# Fitting an antibody Fv to an HxlR-type helix-turn-helix protein

A surface that mixes hydrophobic side chains with charges of both signs poses a double problem: a binder must cover the nonpolar groups without burying unpaired charges. The site on this target, a bacterial HTH hxlR-type domain-containing protein, was such a surface.

Target sequence: MLNANCPSREILKRITSRWGVLVLIALSNETLRFSALRRKIGGVSEKMLAQTLQNLEEDGFIERIAYPVVPPHVEYKLTPLGKEAQEQVEGLALWLEENLHRIMEKRQQRAAS

Starting Fv: VH: QVQLQESGPGLVKPSETLSLTCTVSGFMSIFADWHWVRQAPGKGLEWLGVIYYGGATDYNTPFTSRLTISVDTSKNQFSLKLSSVTAADTAVYYCAREFFGIIDHWGQGTLVTVSS VL: EIVLTQSPDFQSVTPKEKVTITCRASQSIDDGLHWYQQKPDQSPKLLIKHITKLVSGIPSRFSGSGSGTDFTLTINSLEAEDAATYYCQQSLRLPRTFGQGTKLEIK

Backbone model:
């Protein structure tokens, strides 16, 4: 983990990146095409979303499904491993939702001191 | 804890626009999407549409020409407008939160009657 | 559109009986199947997410099972307060769809 070239460090960076997190969330039990995913996330460039999807696919967290139709139809979904990773992100988000009042209280105390 | 509350007129005349607002207590999470679902008297649940955190929307096919969902994050509110209503649009309207792919919280519902 | 078909539409039951409600999807929906309870004049309430995951605060007499296209909600010793309409819902694709509902009444 501490080695800059360690695979786990690079994979952690991709999963915990802003766009990596949001892709994992947006695909929670959903299969979406690129345009729908970009629209659902909001505020991400085509280039950045494409790079994020490529990285997550390379790491085995999502799969790209190409349908044999004209015009071409491509969708994205979580793999079983991607679902496991998404569940860890969900756990952190749930914890934050449950504890936001405690965090905001601490911020108010610091501001008052 | 997230709570949702629908508000708006309970009676709307045919051909007019039904307009409802959902007020979200707490905060509107970046992890959440916001839905409208309705239920005609004695009938099942019908999904109308969703507005995503980023402001994009998706509507159920029968409603694409008549339905508009919008959000005002400064007021913690999202809204529904359904144009050209008929008696078939009489229903209890629910707003709901989707969190990580799951609709986990619902408003109490508001009955809207379409009648002359 | 993914159609969810519940069975039965209606069941009259006595307390302490085991109740089984089925939901069949028109195509595979992975684990994107959820169950809701709606009591008279109330909004729906989430019971079970992802087929089998019981939501916090829901009594353990409720359980879910199934995979692919065939899913089951079980109430393992019905109590009087369980009289309600039950809906399955899929989240795999848009539009979100619900089953037509199963109404349980107490004899």
């Amino acid at each position: 983990m501490l080695n800059a070239n360690c695979p786990s460090r690079e994979i952690l960076k991709r999963i915990t990146s802003r766009w990596g997190v949001l892709v994992l969330i947006a695909l929670s039990n959903e299969t979406l095409r690129f345009s729908a995913l970009r629209r659902k996330i909001g505020g991400v460039s085509e280039k950045m979303l494409a790079q994020t999807l490529q990285n997550l696919e390379e790491d085995g967290f999502i799969e790209r499904i190409a349908y044999p139709v004209v015009p071409p139809h491509v969708e994205y979904k979580l793999t079983p491993l991607g679902k496991e990773a998404q569940e860890q992100v969900e756990g952190l988000a749930l914890w934050l939702e449950e504890n936001l009042h405690r965090i905001m209280e601490k911020r108010q105390q610091r501001a008052a001191s | 804890q997230v709570q949702l509350q629908e508000s708006g007129p309970g009676l709307v005349k045919p051909s007019e626009t039904l307009s409802l607002t959902c007020t979200v207590s707490g905060f509107m999470s970046i992890f959440a999407d916001w839905h409208w679902v309705r239920q005609a008297p004695g009938k099942g649940l019908e999904w109308l549409g969703v507005i995503y955190y980023g402001g994009a929307t998706d509507y159920n096919t029968p409603f694409t020409s008549r339905l508009t969902i919008s959000v005002d994050t400064s007021k913690n509110q999202f809204s529904l407008k359904l144009s050209s209503v008929t008696a078939a649009d009489t229903a209890v309207y629910y707003c709901a939160r989707e969190f990580f792919g799951i609709i986990d919280h619902w408003g109490q519902g508001t009955l809207v009657t379409v009648s002359s | 559109e993914i159609v969810l078909t519940q069975s039965p539409d209606f069941q009259s039951v006595t307390p302490k009986e085991k109740v089984t409600i089925t939901c069949r999807a028109s195509q595979s929906i992975d684990d994107g199947l959820h169950w809701y309870q709606q009591k008279p004049d109330q909004s729906p309430k989430l019971l079970i997410k992802h087929i089998t995951k019981l939501v916090s605060g829901i009594p353990s007499r409720f359980s879910g099972s199934g995979s692919g296209t065939d899913f089951t909600l079980t109430i393992n010793s019905l109590e009087a307060e369980d009289a309600a309409t039950y809906y399955c819902q899929q989240s795999l694709r848009l539009p979100r769809t619900f089953g037509q509902g199963t109404k349980l009444e107490i004899k």

HC and LC mark the binder's heavy and light chains, each numbered sequentially rather than by an antibody convention. All structures were predicted, and outcomes came from comparing their computed interface scores, not from measurement.

At the start, HC F27, F31, F99 and F100 covered a helical patch including target I25, A93, L94 and L100, with salt bridges elsewhere in the interface. Each trial was compared with the parent sequence, the best design up to that point.

## Trial 1: HC R97→L

The substitution HC R97→L ranked lower and was discarded. This CDR-H3 arginine had formed a salt bridge with target E97, which leucine could not supply. The variant had no reliable pose, so the importance of that pair was an inference.

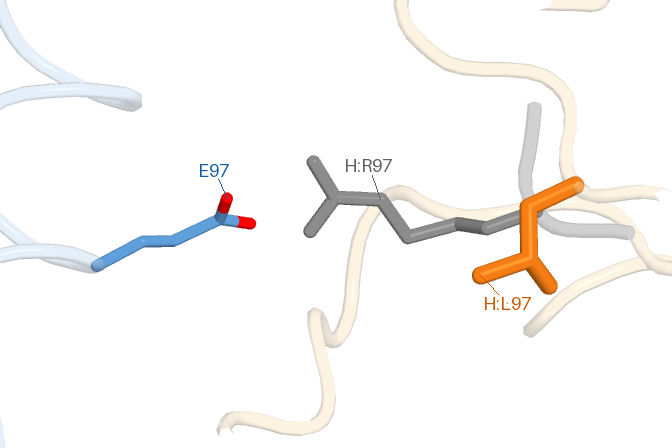
HC R97→L is shown near target E97, with the old side chain gray, the new one orange and the target blue. Each close-up shows one of several predicted models, with close polar atoms joined by dashes; the text follows the consensus of the predictions, so the two can differ.

## Trial 2: LC D30→L/R93→Y

With LC D30→L/R93→Y, the Fv was less likely to bind, by the model, and the parent sequence stayed. LC D30 had paired with target K77, while LC R93 had paired with target E75 and hydrogen-bonded to target Y67. Removing both charges facing this strand probably hurt, although the new pose was uncertain.

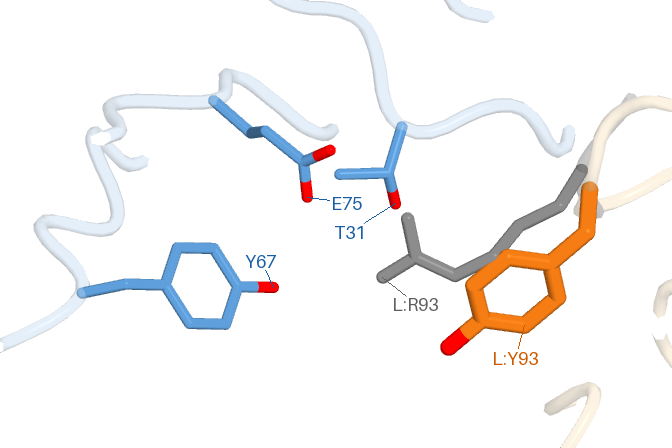
LC R93→Y is overlaid on the parent pose beside target T31, Y67 and E75.

## Trial 3: HC R97→K/F99→Y/F100→D

The CDR-H3 variant HC R97→K/F99→Y/F100→D ranked far lower and was dropped. It could not be placed confidently. Lysine kept the charge that had faced target E97, and tyrosine kept the ring that had met target L94. Aspartate was the harshest change chemically, replacing a ring against target I25, E90 and A93 with an acid, but its effect was not isolated.

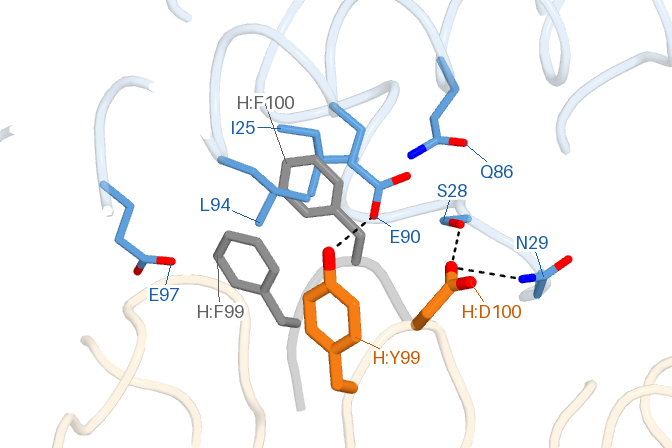
HC F99→Y/F100→D appears with target residues including I25, E90, L94 and E97.

## Trial 4: HC Y52→Q/R97→S/LC K53→I

Combining HC Y52→Q/R97→S/LC K53→I gave a design far inferior by the score, which was set aside. It removed a ring lying against target K40 and the positive partners of target E97 and E87. No dependable pose emerged, and the three losses could not be separated.

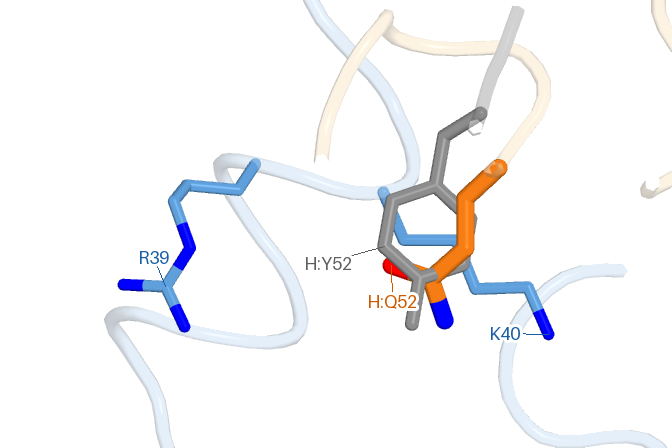
HC Y52→Q is shown beside target R39 and K40.

## Trial 5: HC F27→M/F100→R/LC R96→N

HC F27→M/F100→R/LC R96→N ranked lower, leaving the parent sequence unchanged. HC F27 had covered target L100, HC F100 had rested on the patch around target I25, and LC R96 had paired with target E30. Both packing and charge pairing may have suffered, but the new geometry was unresolved.

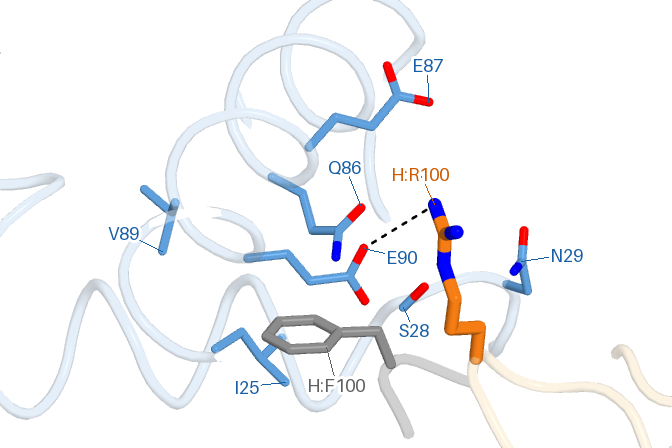
HC F100→R appears with target residues including I25, Q86, E87 and E90.

## Trial 6: HC D33→W

The substitution HC D33→W ranked higher and entered the parent sequence. This CDR-H1 position traded a salt bridge with target K40 for packing against target A26. LC S91 replaced LC H50 as a hydrogen-bond partner of target N29. LC R93 lost its bridge to target E75, and LC R96 no longer sat near the like charge of target K40. Possibly the aspartate had cost more to desolvate than its salt bridge repaid.

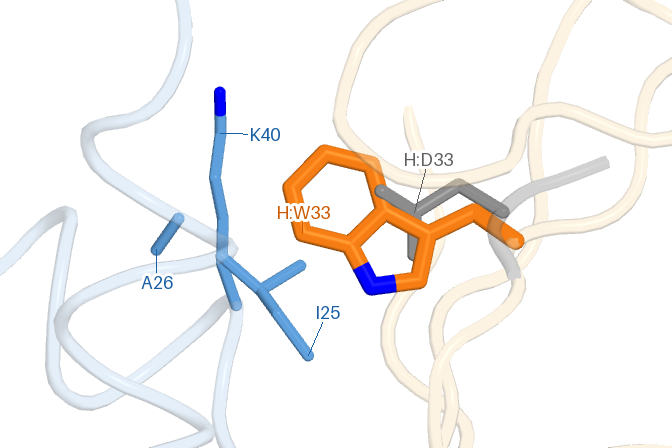
HC D33→W is shown with target I25, A26 and K40.

## Trial 7: HC F31→V

HC F31→V left the ranking essentially unchanged and was not adopted. The CDR-H1 phenylalanine had touched target V21, I25 and A93, whereas valine reached only I25. A smaller hydrophobic group apparently sufficed here.

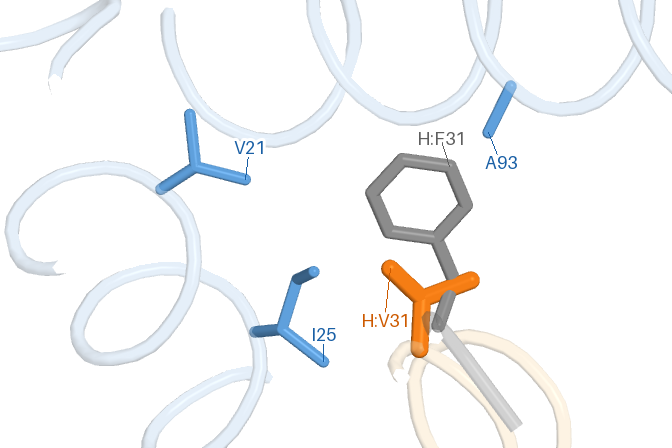
HC F31→V is shown with target V21, I25 and A93.

## Trial 8: HC F99→L

By the score, HC F99→L was inferior, so phenylalanine stayed. Its ring had lain against target A93 and L94, while leucine only grazed target L94 and E97. HC F31 and F100 picked up packing, but HC F100 lost target V89, and HC G101 lost a backbone hydrogen bond to target N29. Leucine seemed to surrender close contact without offering a polar interaction in exchange.

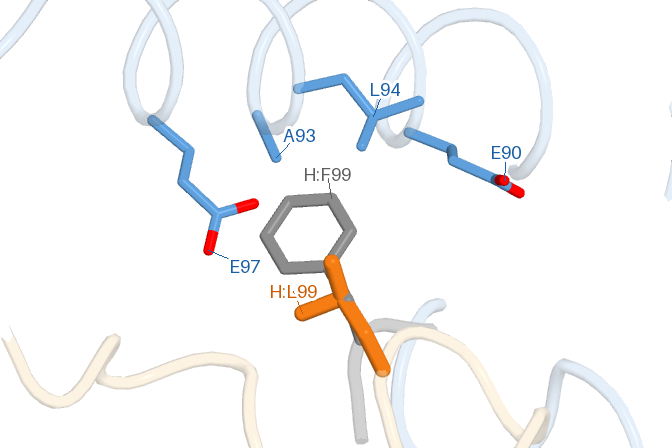
HC F99→L appears beside target E90, A93, L94 and E97.

## Trial 9: HC D58→E/F99→R/LC G32→S

The model rated HC D58→E/F99→R/LC G32→S more likely to bind, and all three substitutions were carried forward. HC E58 preserved the salt bridge to target R39. HC R99 gave up hydrophobic packing and took over from HC R97 as the partner of target E97, which also gained a hydrogen bond from HC S29. LC S32 hydrogen-bonded to the backbone of target N29, where glycine had made no steady contact. Any of these changes could have contributed.

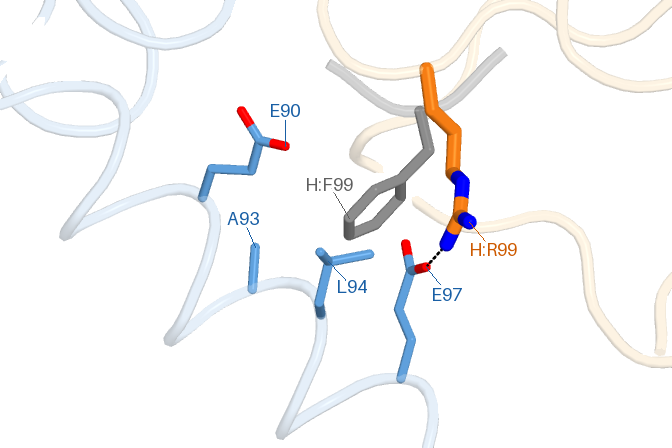
HC F99→R appears beside target E90, A93, L94 and E97.

## Trial 10: HC W33→T/LC I51→A

HC W33→T/LC I51→A was superior by the score and became the parent sequence. Tryptophan had packed against target I25, A26 and K40, yet threonine merely brushed K40. Neither residue at LC 51 engaged the target steadily. The contacts did not explain the gain, though the result suggested that trial 6 owed more to removing aspartate than to adding bulk.

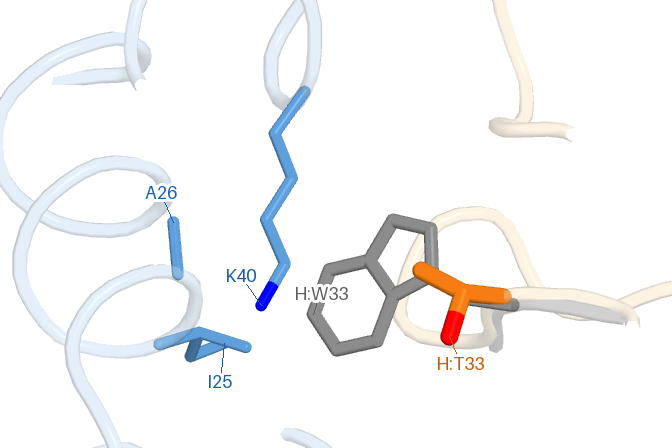
HC W33→T is shown with target I25, A26 and K40.

## Trial 11: HC F100→S/LC D30→R/R93→Q

The combination HC F100→S/LC D30→R/R93→Q ranked lower and was not kept. Serine hydrogen-bonded to target E90 but abandoned the ring's packing on target I25, E90, A93 and L94. LC R30 put a positive charge beside target K77, where a salt bridge had been. LC Q93 lost the hydrogen bond to target Y67 and the bridge to target E75, which the parent sequence had regained. Each was a plausible cost.

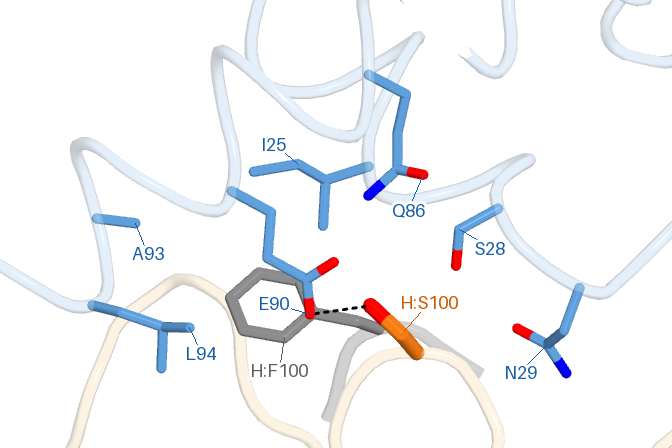
HC F100→S appears with target residues including I25, E90, A93 and L94.

## Trial 12: HC F27→Y/LC D31→E/S91→N

HC F27→Y/LC D31→E/S91→N ranked about level with the parent sequence, which was retained. Tyrosine still covered target L100 and also reached target E97. LC E31 lost the salt bridge to target K83 despite keeping its charge, and LC N91, like serine, only skimmed the loop around target N29. The effects may have been small or may have cancelled.

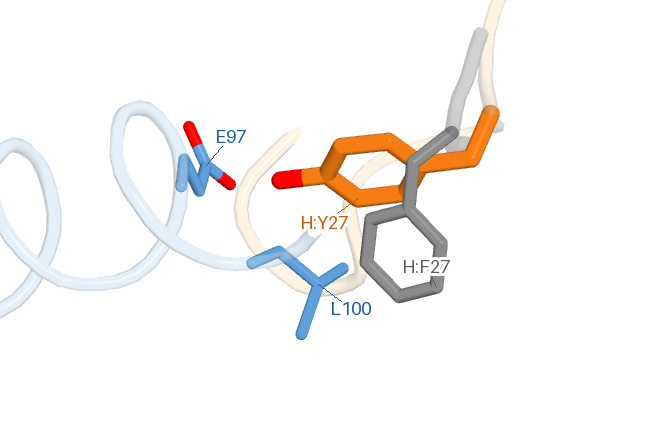
HC F27→Y is shown near target E97 and L100.

## Trial 13: HC G101→M/LC K53→H/R96→K

By the model, HC G101→M/LC K53→H/R96→K was far less likely to bind, and it was discarded. Methionine pressed against target S28, N29 and E30, a loop that glycine had scarcely touched. LC H53 lost the salt bridge to target E87, and LC K96 did not reproduce arginine's bridge to target E30. Lost charge pairs, crowding of the loop, or both could have been responsible.

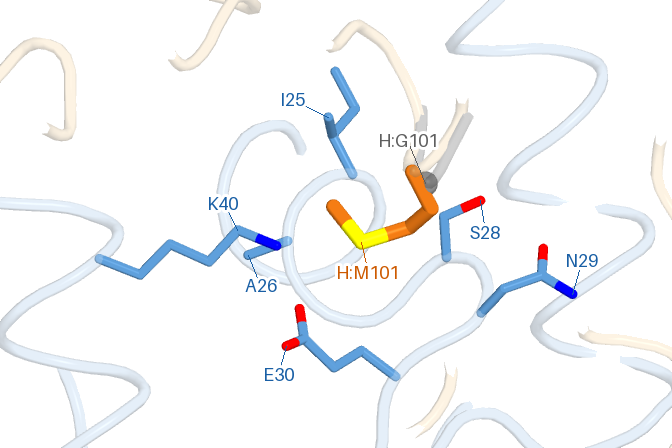
HC G101→M appears with target residues including S28, N29 and E30.

## Trial 14: HC Y52→E

The single substitution HC Y52→E was inferior by the score, so tyrosine remained. The CDR-H2 ring had packed against target R39 and K40. Glutamate touched only K40 and formed no salt bridge, and new contacts from HC Y53 did not make up the difference. The long aliphatic stems of these basic residues apparently suited a ring better than an opposite charge.

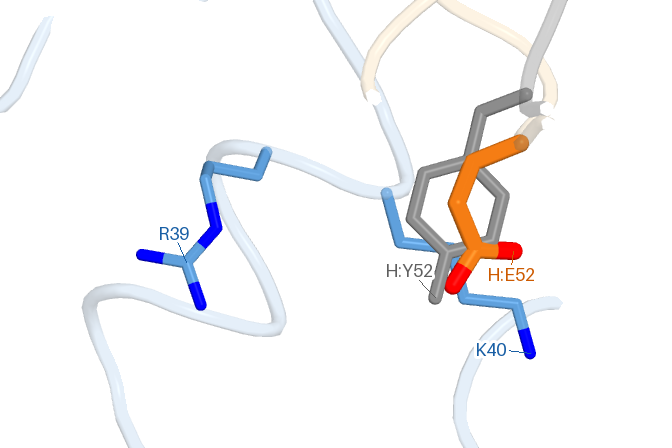
HC Y52→E is shown beside target R39 and K40.

## Trial 15: HC Y52→N/E58→Y/F100→E

With HC Y52→N/E58→Y/F100→E, the design ranked far lower and was dropped. It removed the ring against target R39 and K40, took away the acid paired with R39, and put a negative charge at a position that had faced target I25 and E90. The pose was uncertain, and no single substitution could be blamed.

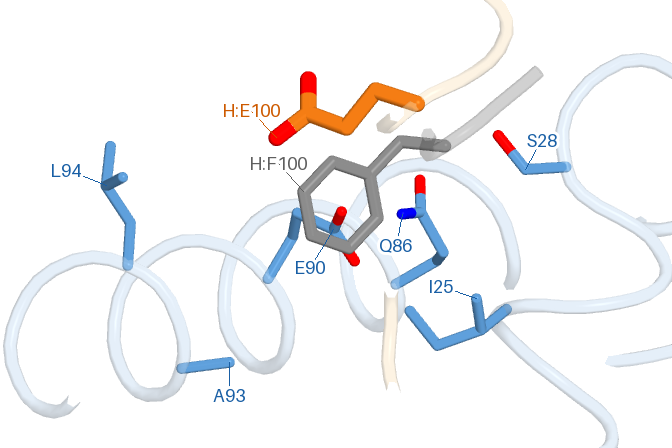
HC F100→E appears with target residues including I25, E90, A93 and L94.

## The resulting design: HC D33→T/D58→E/F99→R/LC G32→S/I51→A

The design from trial 10 was the best overall. It ranked far higher than the start, and its interface was predicted with confidence.

Final Fv: VH: QVQLQESGPGLVKPSETLSLTCTVSGFMSIFATWHWVRQAPGKGLEWLGVIYYGGATEYNTPFTSRLTISVDTSKNQFSLKLSSVTAADTAVYYCARERFGIIDHWGQGTLVTVSS VL: EIVLTQSPDFQSVTPKEKVTITCRASQSIDDSLHWYQQKPDQSPKLLIKHATKLVSGIPSRFSGSGSGTDFTLTINSLEAEDAATYYCQQSLRLPRTFGQGTKLEIK

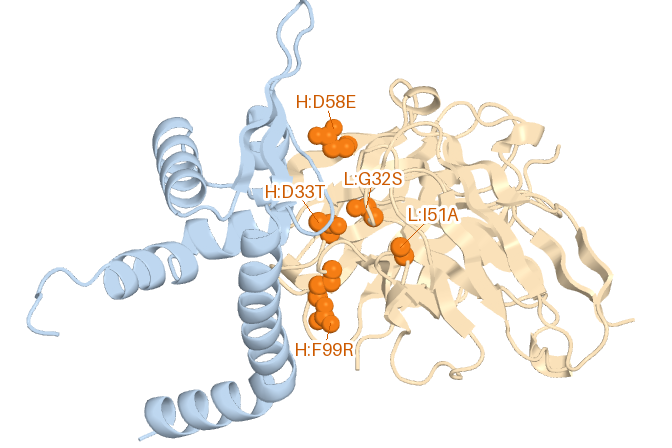
The final complex shows the target in pale blue and the binder in pale orange, with side chains changed from the start as orange spheres.

## What the target wanted from a binder

The predictions favored aromatic rings at HC 52, against target R39 and K40, and at HC 100, over target I25, A93 and L94, although HC F100 was only ever replaced alongside other residues. HC 31 tolerated a smaller hydrophobic side chain, and HC 27 appeared to accept tyrosine.

They also favored an arginine reaching target E97 from HC 97 or 99. The best design paired acids at HC 58 and LC 30 with target R39 and K77, and bases at LC 53, 93 and 96 with target E87, E75 and E30. It had a neutral residue at HC 33 and a small hydrogen-bonding one at LC 32. Most of these preferences rested on combined substitutions.

By the model, the choices to avoid were an acid at HC 33 or 52 and leucine at HC 97 or 99. With less certainty, the same applied to charged or small polar residues at HC 100, bulk at HC 101, and removing several salt bridges at once.